# Fitting an antibody to a lamprey sulfhydryl oxidase

How does a binder grip a surface where acidic and basic side chains sit among small nonpolar patches? This site on the sulfhydryl oxidase of Petromyzon marinus, spread across helices and loops, poses that problem of charge and shape.

Target: MDEGAEEGGARKGAAAGSAATEEAEQRRAAAAAAAAAECPADREELGRSTWTFLHTMAAYYPEQPSAQQRRDMGELVRLFSRFYPCEDCAKDMRERLETRPPDTSSRCGLSQWMCGLHNDVNRRLGKPQFDCSRVDERWKDGWSDGSCD

Starting antibody Fv: VH: EVQLQESGPSLVKPSQTLSLTCSVTGDSITSGPWSWIRKFPGNKLEYMGYITSSGKTEYHPSLKSRISITRDTSKNQHYLQLSSVTTEDTATYYCANHGGFYWGEGTLVTVSA VL: DIVLTQSPATLSVTPGDSVSLSCRASQSVDHELHWYQQKSHESPRLLIKYASVLDSGIPSRFSGSGSGTDFTLSINSVETEDFGMYFCQQSYSPPVTFGGGTKLEIK

Here is the predicted structure of the unmutated complex.
């Protein structure tokens, strides 16, 4: 029987990562405190909430949308890009929409389009790319191992 | 249902301007970018360019000096003009939406004396 | 321009065989790679969008995989109606470009 007996000493590599881990923990704690105090979201929290909304909306879009639903979703995305309260972000989105309008033809199409948009933003910010084959697990169904149950 | 139909002359003489019309039904041409693609003898496809919902255009660099894509929103049509054609411009010309999800039937244009 | 290289140029098979067609991009196109079928005297027909998403009405024997620079279209148990040309297309970076095509023909 293997036990994870910890001896209370520092683990190898802990010192190399401790400053970055401490900063990450401090930022997470600050965000939790702001949420508990019901304060206005900062730009980063607003972005996370917005992606959650947009991806969830795509994940529940009709599989066989009517002509009106296709038009309405396209208009919603366009109007969203006019009013999002980050001028640089909204401008970037409007420019992308000129050449890459949302794929409103199906749920899968819209979900993949949204994942591509998010990955463009992640690439610009130097963040890891999300595997777009897993959008349903991430935004609708939960991970297949049940960890979201 | 979105439908696209190309129309225009099937024969054009060298040095003239090739002009084609794409008529779109089932969607407004202001809803997204619309493009022109051509297929050469030998099955090579070339994406020629597109016009966006706001009327901006992007052209393949090799065609930039000779191509113009325009539209008339009241007729729900967009147009291709390719000037100074040579026999190497003989191809089947398609209009399509930018993503390539809907294509017209195509029209063969032959450039010969 | 992003060059898409398709291989093989021609693939001769018997109905019932399973096949894979390759498309390699000269630089990453992320997942913005789409597959089209074109039969004689017809317009191109979209099969797969975003590397792996089957278009509506396309038989499940077609599938796509890959990301970045290496992409594969697979046909499980080729049927006689599947013979024709297959093109990949990227929409990641202007100008939009197509591969040179793979001809799937009866052996």
């Amino acid at each position: 029987m293997d036990e994870g007996a910890e001896e209370g000493g520092a683990r190898k590599g802990a010192a190399a990562g401790s400053a970055a881990t401490e900063e990450a923990e401090q930022r997470r704690a600050a965000a939790a405190a702001a949420a508990a105090a019901e304060c206005p979201a900062d730009r980063e929290e607003l972005g996370r909430s917005t992606w959650t909304f947009l991806h969830t909306m795509a994940a529940y879009y009709p599989e066989q949308p009517s002509a009106q639903q296709r038009r309405d979703m396209g208009e919603l995305v366009r109007l969203f890009s006019r009013f999002y309260p980050c001028e640089d972000c909204a401008k970037d989105m409007r420019e992308r929409l000129e050449t890459r309008p949302p794929d409103t033809s199906s749920r899968c199409g819209l979900s993949q389009w949204m994942c591509g948009l998010h990955n463009d933003v992640n690439r610009r910010l130097g963040k890891p790319q999300f595997d777009c084959s897993r959008v349903d697990e991430r935004w609708k169904d939960g991970w297949s191992d049940g960890s979201c149950d | 249902e979105v439908q696209l139909q190309e129309s225009g002359p099937s024969l054009v003489k060298p040095s003239q301007t090739l002009s084609l019309t794409c008529s779109v039904t089932g969607d407004s041409i202001t809803s997204g970018p619309w493009s022109w693609i051509r297929k050469f003898p030998g099955n090579k496809l070339e994406y020629m360019g597109y016009i966006t919902s706001s009327g901006k255009t992007e052209y393949h660099p090799s065609l930039k000096s000779r191509i113009s894509i325009t539209r008339d929103t009241s007729k729900n049509q967009h147009y291709l003009q390719l000037s100074s054609v040579t026999t190497e411009d003989t191809a089947t010309y398609y209009c399509a939406n930018h993503g390539g999800f809907y294509w017209g039937e195509g029209t063969l244009v032959t450039v010969s004396a | 321009d992003i060059v898409l290289t398709q291989s093989p140029a021609t693939l001769s098979v018997t109905p019932g065989d399973s096949v894979s067609l390759s498309c390699r991009a000269s630089q990453s196109v992320d997942h913005e790679l789409h597959w089209y079928q074109q039969k004689s005297h017809e317009s191109p027909r979209l099969l797969i969008k975003y590397a792996s998403v089957l278009d509506s009405g396309i038989p499940s024997r077609f599938s796509g995989s890959g990301s970045g620079t290496d992409f594969t279209l697979s046909i499980n148990s080729v049927e006689t109606e599947d013979f024709g040309m297959y093109f990949c297309q990227q929409s990641y970076s202007p100008p939009v470009t197509f591969g040179g095509g793979t001809k799937l023909e009866i052996k």

All structures and binding outcomes here come from computation, not experiment. HC and LC mark the antibody's heavy and light chains, each numbered sequentially; residues without either label belong to the target. Each round is compared with the parent sequence, the best design up to that point.

## The charged contacts

Q: Round 1 puts arginine in place of LC Asp30, which forms a salt bridge from CDR-L1 to Arg123. What happens?

A: The predicted effect is strongly negative, and no reliable binding arrangement emerges. Two positive charges facing each other probably repel.

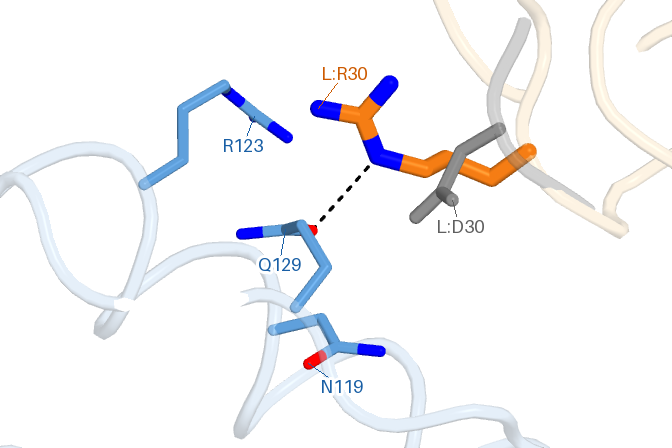
Arginine in place of LC Asp30 near Asn119, Arg123 and Gln129, with the old side chain gray, the new one orange and target residues blue. Only one of the repeated predictions is pictured each time, with dashes for its possible hydrogen bonds; some don't hold up in repeat predictions, and the text doesn't count them.

Q: Round 2 tries leucine in place of HC Ser53, which grazes Glu98 from CDR-H2, and histidine in place of HC Phe101, which rests against Asp103 from CDR-H3. Does binding shift?

A: The prediction is essentially level, so the parent sequence stays. The leucine finds no lasting partner, and the histidine lies against Ser105. LC Val53 gains contact with Cys108, while LC Tyr50 stops packing against Asp103. These small shifts may cancel.

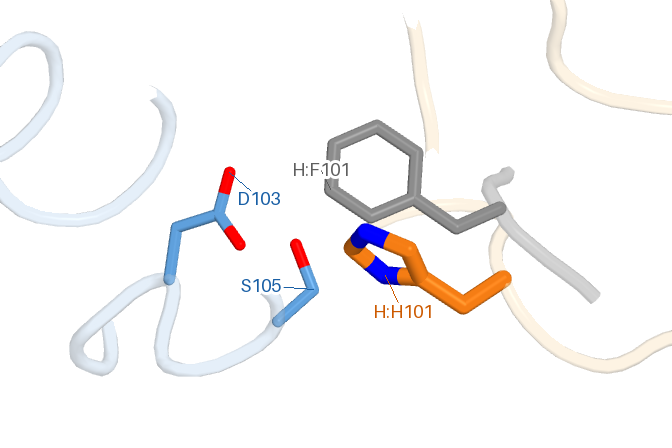
Histidine in place of HC Phe101, with Asp103 and Ser105.

Q: HC Thr52 in CDR-H2 lies against Glu98 and hydrogen-bonds to it. How does round 3 fare with arginine in its place?

A: It is predicted to bind far worse, with no dependable placement on the target. The charges are complementary, but arginine may be too long for a spot where threonine already reaches its partner.

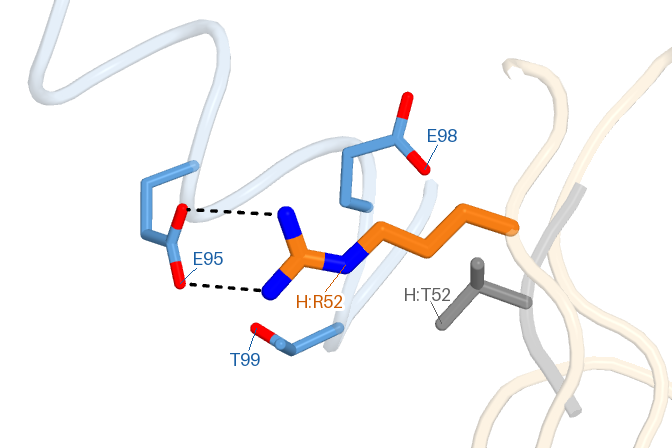
Arginine in place of HC Thr52, with Glu95, Glu98 and Thr99.

## Around Cys132, Arg123 and Thr99

Q: Round 4 puts asparagine in place of LC His31, which touches Cys132 from CDR-L1, and valine in place of LC Tyr92 in CDR-L3. The tyrosine packs and hydrogen-bonds with Arg123, and its backbone bonds to Arg100. What follows?

A: The pair comes out ahead in the prediction and becomes the parent sequence. Asparagine keeps the Cys132 contact; valine keeps the backbone bond but lets go of Arg123. The contacts do not explain the gain, and neither substitution can be credited alone.

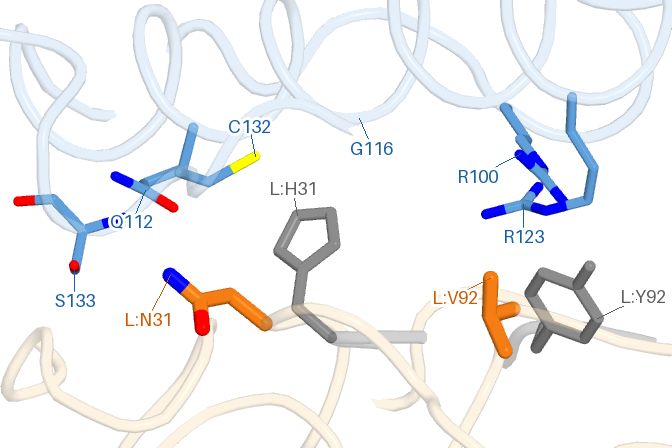
Asparagine in place of LC His31 and valine in place of LC Tyr92, with Arg100, Gln112, Arg123 and Cys132.

Q: HC Tyr50 in CDR-H2 sits against Thr99. What does leucine in its place do in round 5?

A: It brings a predicted gain and is carried forward. Leucine still meets Thr99, and a smaller aliphatic group may fit that threonine more comfortably than a broad ring.

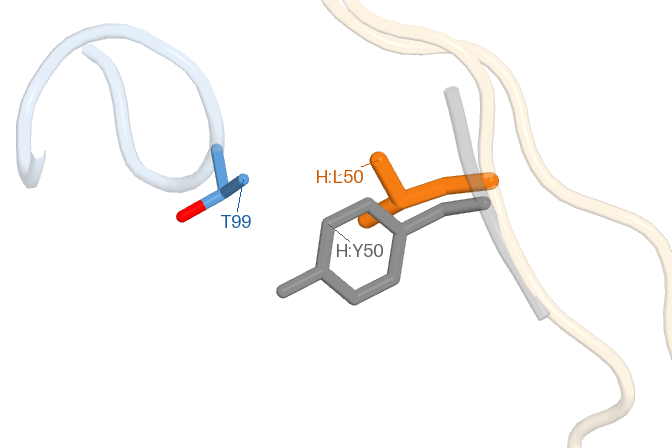
Leucine in place of HC Tyr50, with Thr99.

Q: Round 6 tries asparagine in place of LC Asp30, the salt-bridge partner of Arg123, and threonine in place of LC Val92, whose backbone bonds to Arg100. What is the result?

A: Predicted binding hardly moves, and neither is kept. Asparagine trades the salt bridge for a hydrogen bond to the Phe130 backbone. Threonine retains the Arg100 bond and adds one to Arg123, so the new bonds may offset the lost charge pair.

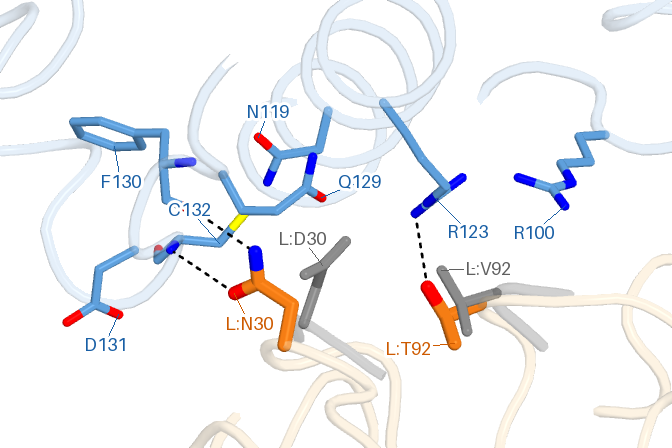
Asparagine in place of LC Asp30 and threonine in place of LC Val92, with Arg100, Arg123 and Phe130.

## From Thr99 to Gln112

Q: Round 7 puts phenylalanine in place of HC Leu50, against Thr99, and valine in place of LC Tyr50. This CDR-L2 tyrosine hydrogen-bonds to Asp103 and covers Asp103, Gly109 and Gln112. How does the pair do?

A: It falls far behind in the prediction. Phenylalanine still touches Thr99, and HC His98 gains a bond to that residue's backbone, but valine reaches only Gln112. Lost coverage is a plausible cause, though the ring at HC 50 may also cost something.

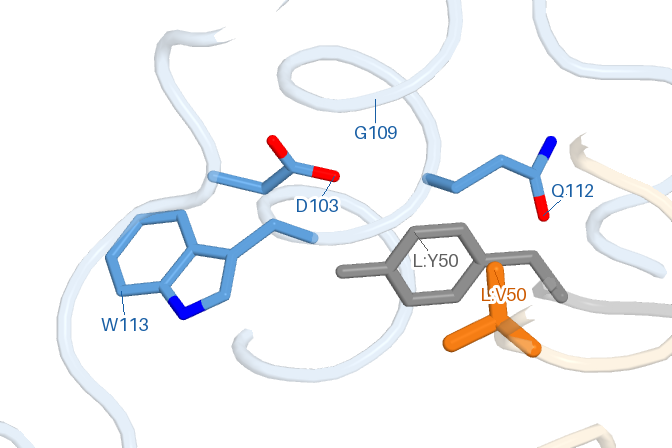
Valine in place of LC Tyr50, with Asp103, Gly109, Gln112 and Trp113.

Q: Round 8 uses leucine in place of HC Phe101, now only brushing Asp103, and glycine in place of LC Ser93, which skims Arg100 from CDR-L3. Does it matter?

A: The predicted effect is about neutral, leaving the parent sequence in place. Leucine holds no consistent contact, and glycine still skims Arg100. HC His98 bonds to the Thr99 backbone and LC Tyr50 picks up Trp113, but both substituted positions seem peripheral.

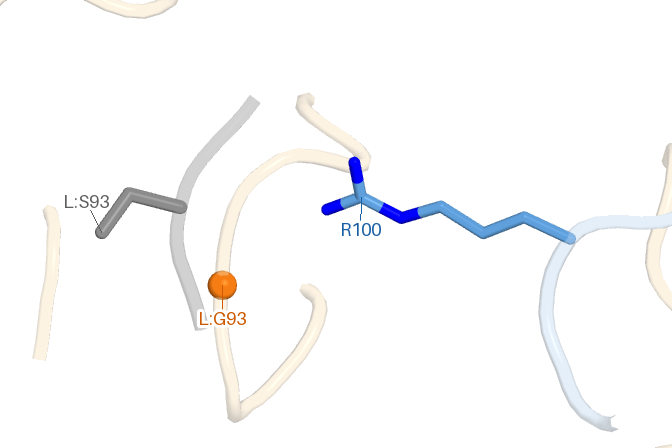
Glycine in place of LC Ser93, with Arg100.

Q: HC Pro33 in CDR-H1 nestles against Thr99 and Pro101. LC Asn31 now hydrogen-bonds to the side chain and backbone of Gln112 while touching Cys132. What if round 9 puts valine in place of the proline and glycine in place of the asparagine?

A: The predicted loss is large. Valine keeps both of proline's neighbours, whereas glycine loses its hold on the target. The missing amide is the likelier cause, although either substitution could loosen its loop.

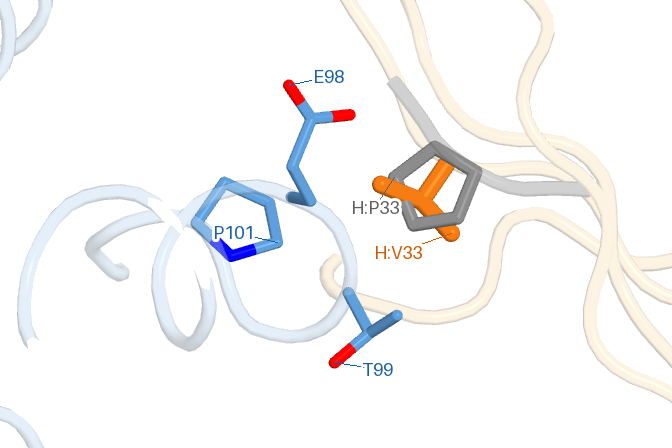
Valine in place of HC Pro33, with Glu98, Thr99 and Pro101.

## Around Glu98 and Asp103

Q: Round 10 tries histidine in place of HC Ser54, a CDR-H2 hydrogen-bond partner of Glu98, and tyrosine in place of LC Lys49. This framework lysine forms a salt bridge with Asp103 and bonds to Ser105. What happens?

A: The design is predicted to bind much worse, and its position on the target becomes uncertain. Tyrosine cannot supply the charge, and either ring might crowd the site; their shares cannot be separated.

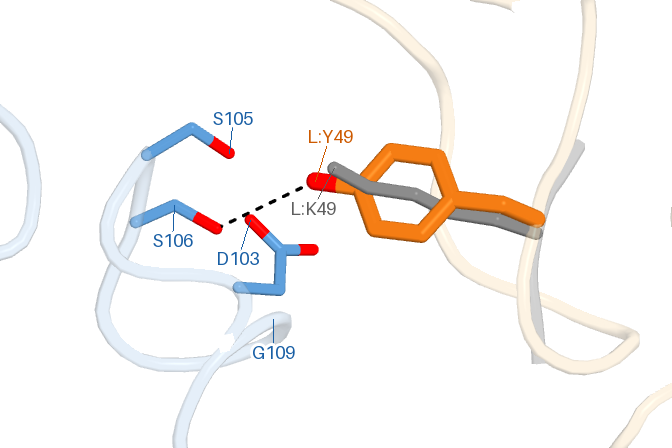
Tyrosine in place of LC Lys49, with Asp103, Ser105, Ser106 and Gly109.

Q: Round 11 combines alanine in place of HC Pro33, beside Thr99 and Pro101, with valine in place of LC Tyr50, which spans Asp103, Gly109 and Gln112. Where does it land?

A: It comes out far behind in the prediction. Alanine loses Pro101, and valine again touches only Gln112. New packing of HC His98 on Thr99 and LC Lys49 on Asp103 does not compensate. Two large losses sharing this valine suggest that LC 50 needs more bulk, though neither isolates it.

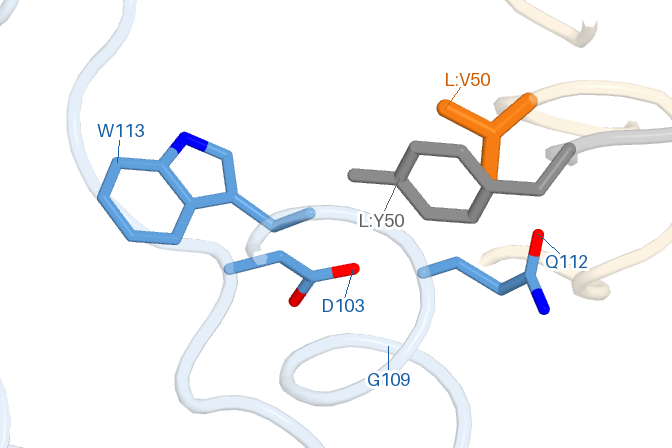
Valine in place of LC Tyr50, with Asp103, Gly109, Gln112 and Trp113.

Q: What about round 12, with isoleucine in place of HC Leu50, against Thr99, and glutamine in place of HC Ser54, bonded to Glu98?

A: The prediction is roughly unchanged, and the parent sequence stands. Isoleucine keeps the Thr99 contact. Glutamine scarcely reaches Glu98, and HC Thr52 loses its bond there, but a new salt bridge from HC Lys56 to Glu98 may make up the difference.

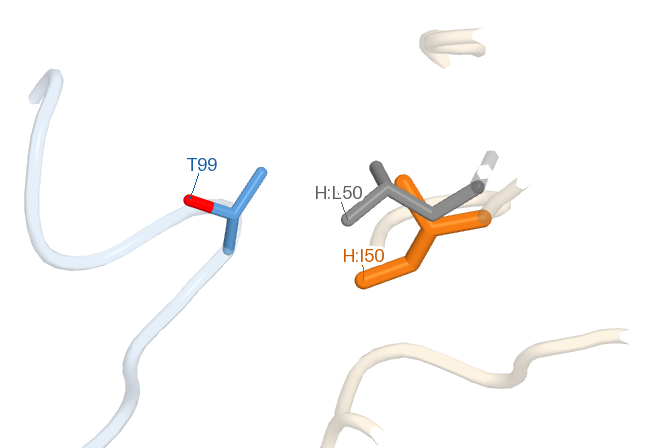
Isoleucine in place of HC Leu50, with Thr99.

## The light chain around Gln112

Q: Round 13 puts tyrosine in place of LC Asn31, the partner of Gln112 and Cys132, and lysine in place of LC Glu32, lightly touching Arg96, Arg100 and Gly116. What is the effect?

A: The predicted effect is sharply negative, with no trustworthy model of the complex. Lysine brings positive charge toward two arginines, and tyrosine may not fit the amide's space. Either could be responsible.

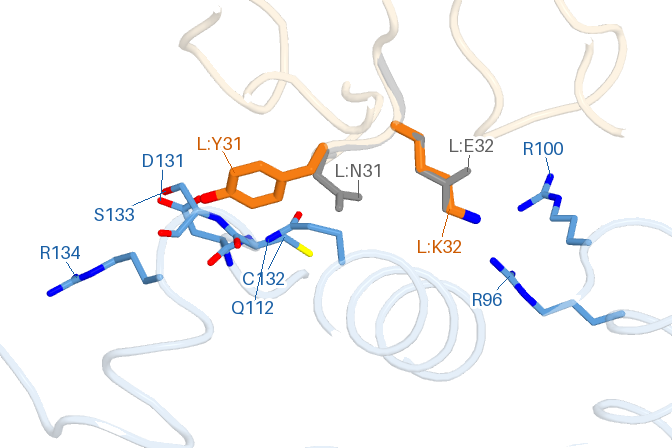
Tyrosine in place of LC Asn31 and lysine in place of LC Glu32, laid onto the parent's pose, with Arg96, Arg100, Gln112 and Cys132.

Q: Round 14 tries phenylalanine in place of LC Tyr50, which bonds to Asp103 and also touches Gly109 and Gln112, and arginine in place of LC Ser52, a CDR-L2 residue without a regular partner. How does it compare?

A: It is predicted to bind better, and both substitutions are kept. Phenylalanine gives up the hydrogen bond but packs against Asp103, Gln112 and Trp113. Arginine reaches Gln112 and Ser133, and LC Lys49 adds packing against Asp103. Broader contact probably helps, though the credit cannot be divided.

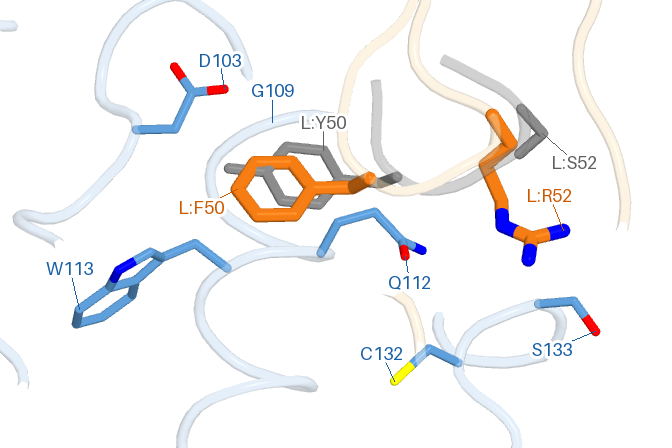
Phenylalanine in place of LC Tyr50 and arginine in place of LC Ser52, with Asp103, Gln112, Trp113 and Ser133.

## What this target wants

The best design carries HC Leu50 and LC Asn31, Phe50, Arg52 and Val92. It is predicted to bind far better than the start, with a confidently modelled interface.

Final design: VH: EVQLQESGPSLVKPSQTLSLTCSVTGDSITSGPWSWIRKFPGNKLEYMGLITSSGKTEYHPSLKSRISITRDTSKNQHYLQLSSVTTEDTATYYCANHGGFYWGEGTLVTVSA VL: DIVLTQSPATLSVTPGDSVSLSCRASQSVDNELHWYQQKSHESPRLLIKFARVLDSGIPSRFSGSGSGTDFTLSINSVETEDFGMYFCQQSVSPPVTFGGGTKLEIK

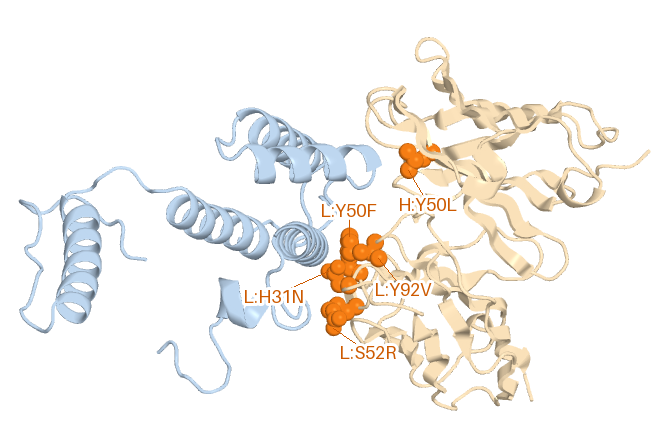
The whole final complex, with the target pale blue, the binder pale orange and side chains that differ from the start as orange spheres.

On the heavy chain, the predictions favor an aliphatic residue at HC 50 against Thr99, retaining HC Pro33 beside Pro101, and polar partners for Glu98, supplied by HC Thr52 and Ser54.

On the light chain, they favor an amide at LC 31 and a ring at LC 50 around Gln112, with LC Arg52 and Val53 extending the contact. Charges pair up: LC Lys49 with Asp103, LC Glu32 with Arg96 and Arg100, and LC Asp30 with Arg123, although neutral LC Asn30 is tolerated alongside LC Thr92.

The predictions argue against arginine at LC 30 or HC 52. Less certainly, because these substitutions came in pairs, they discourage lysine at LC 32, glycine or tyrosine at LC 31, valine at LC 50, and giving up LC Lys49 or HC Pro33.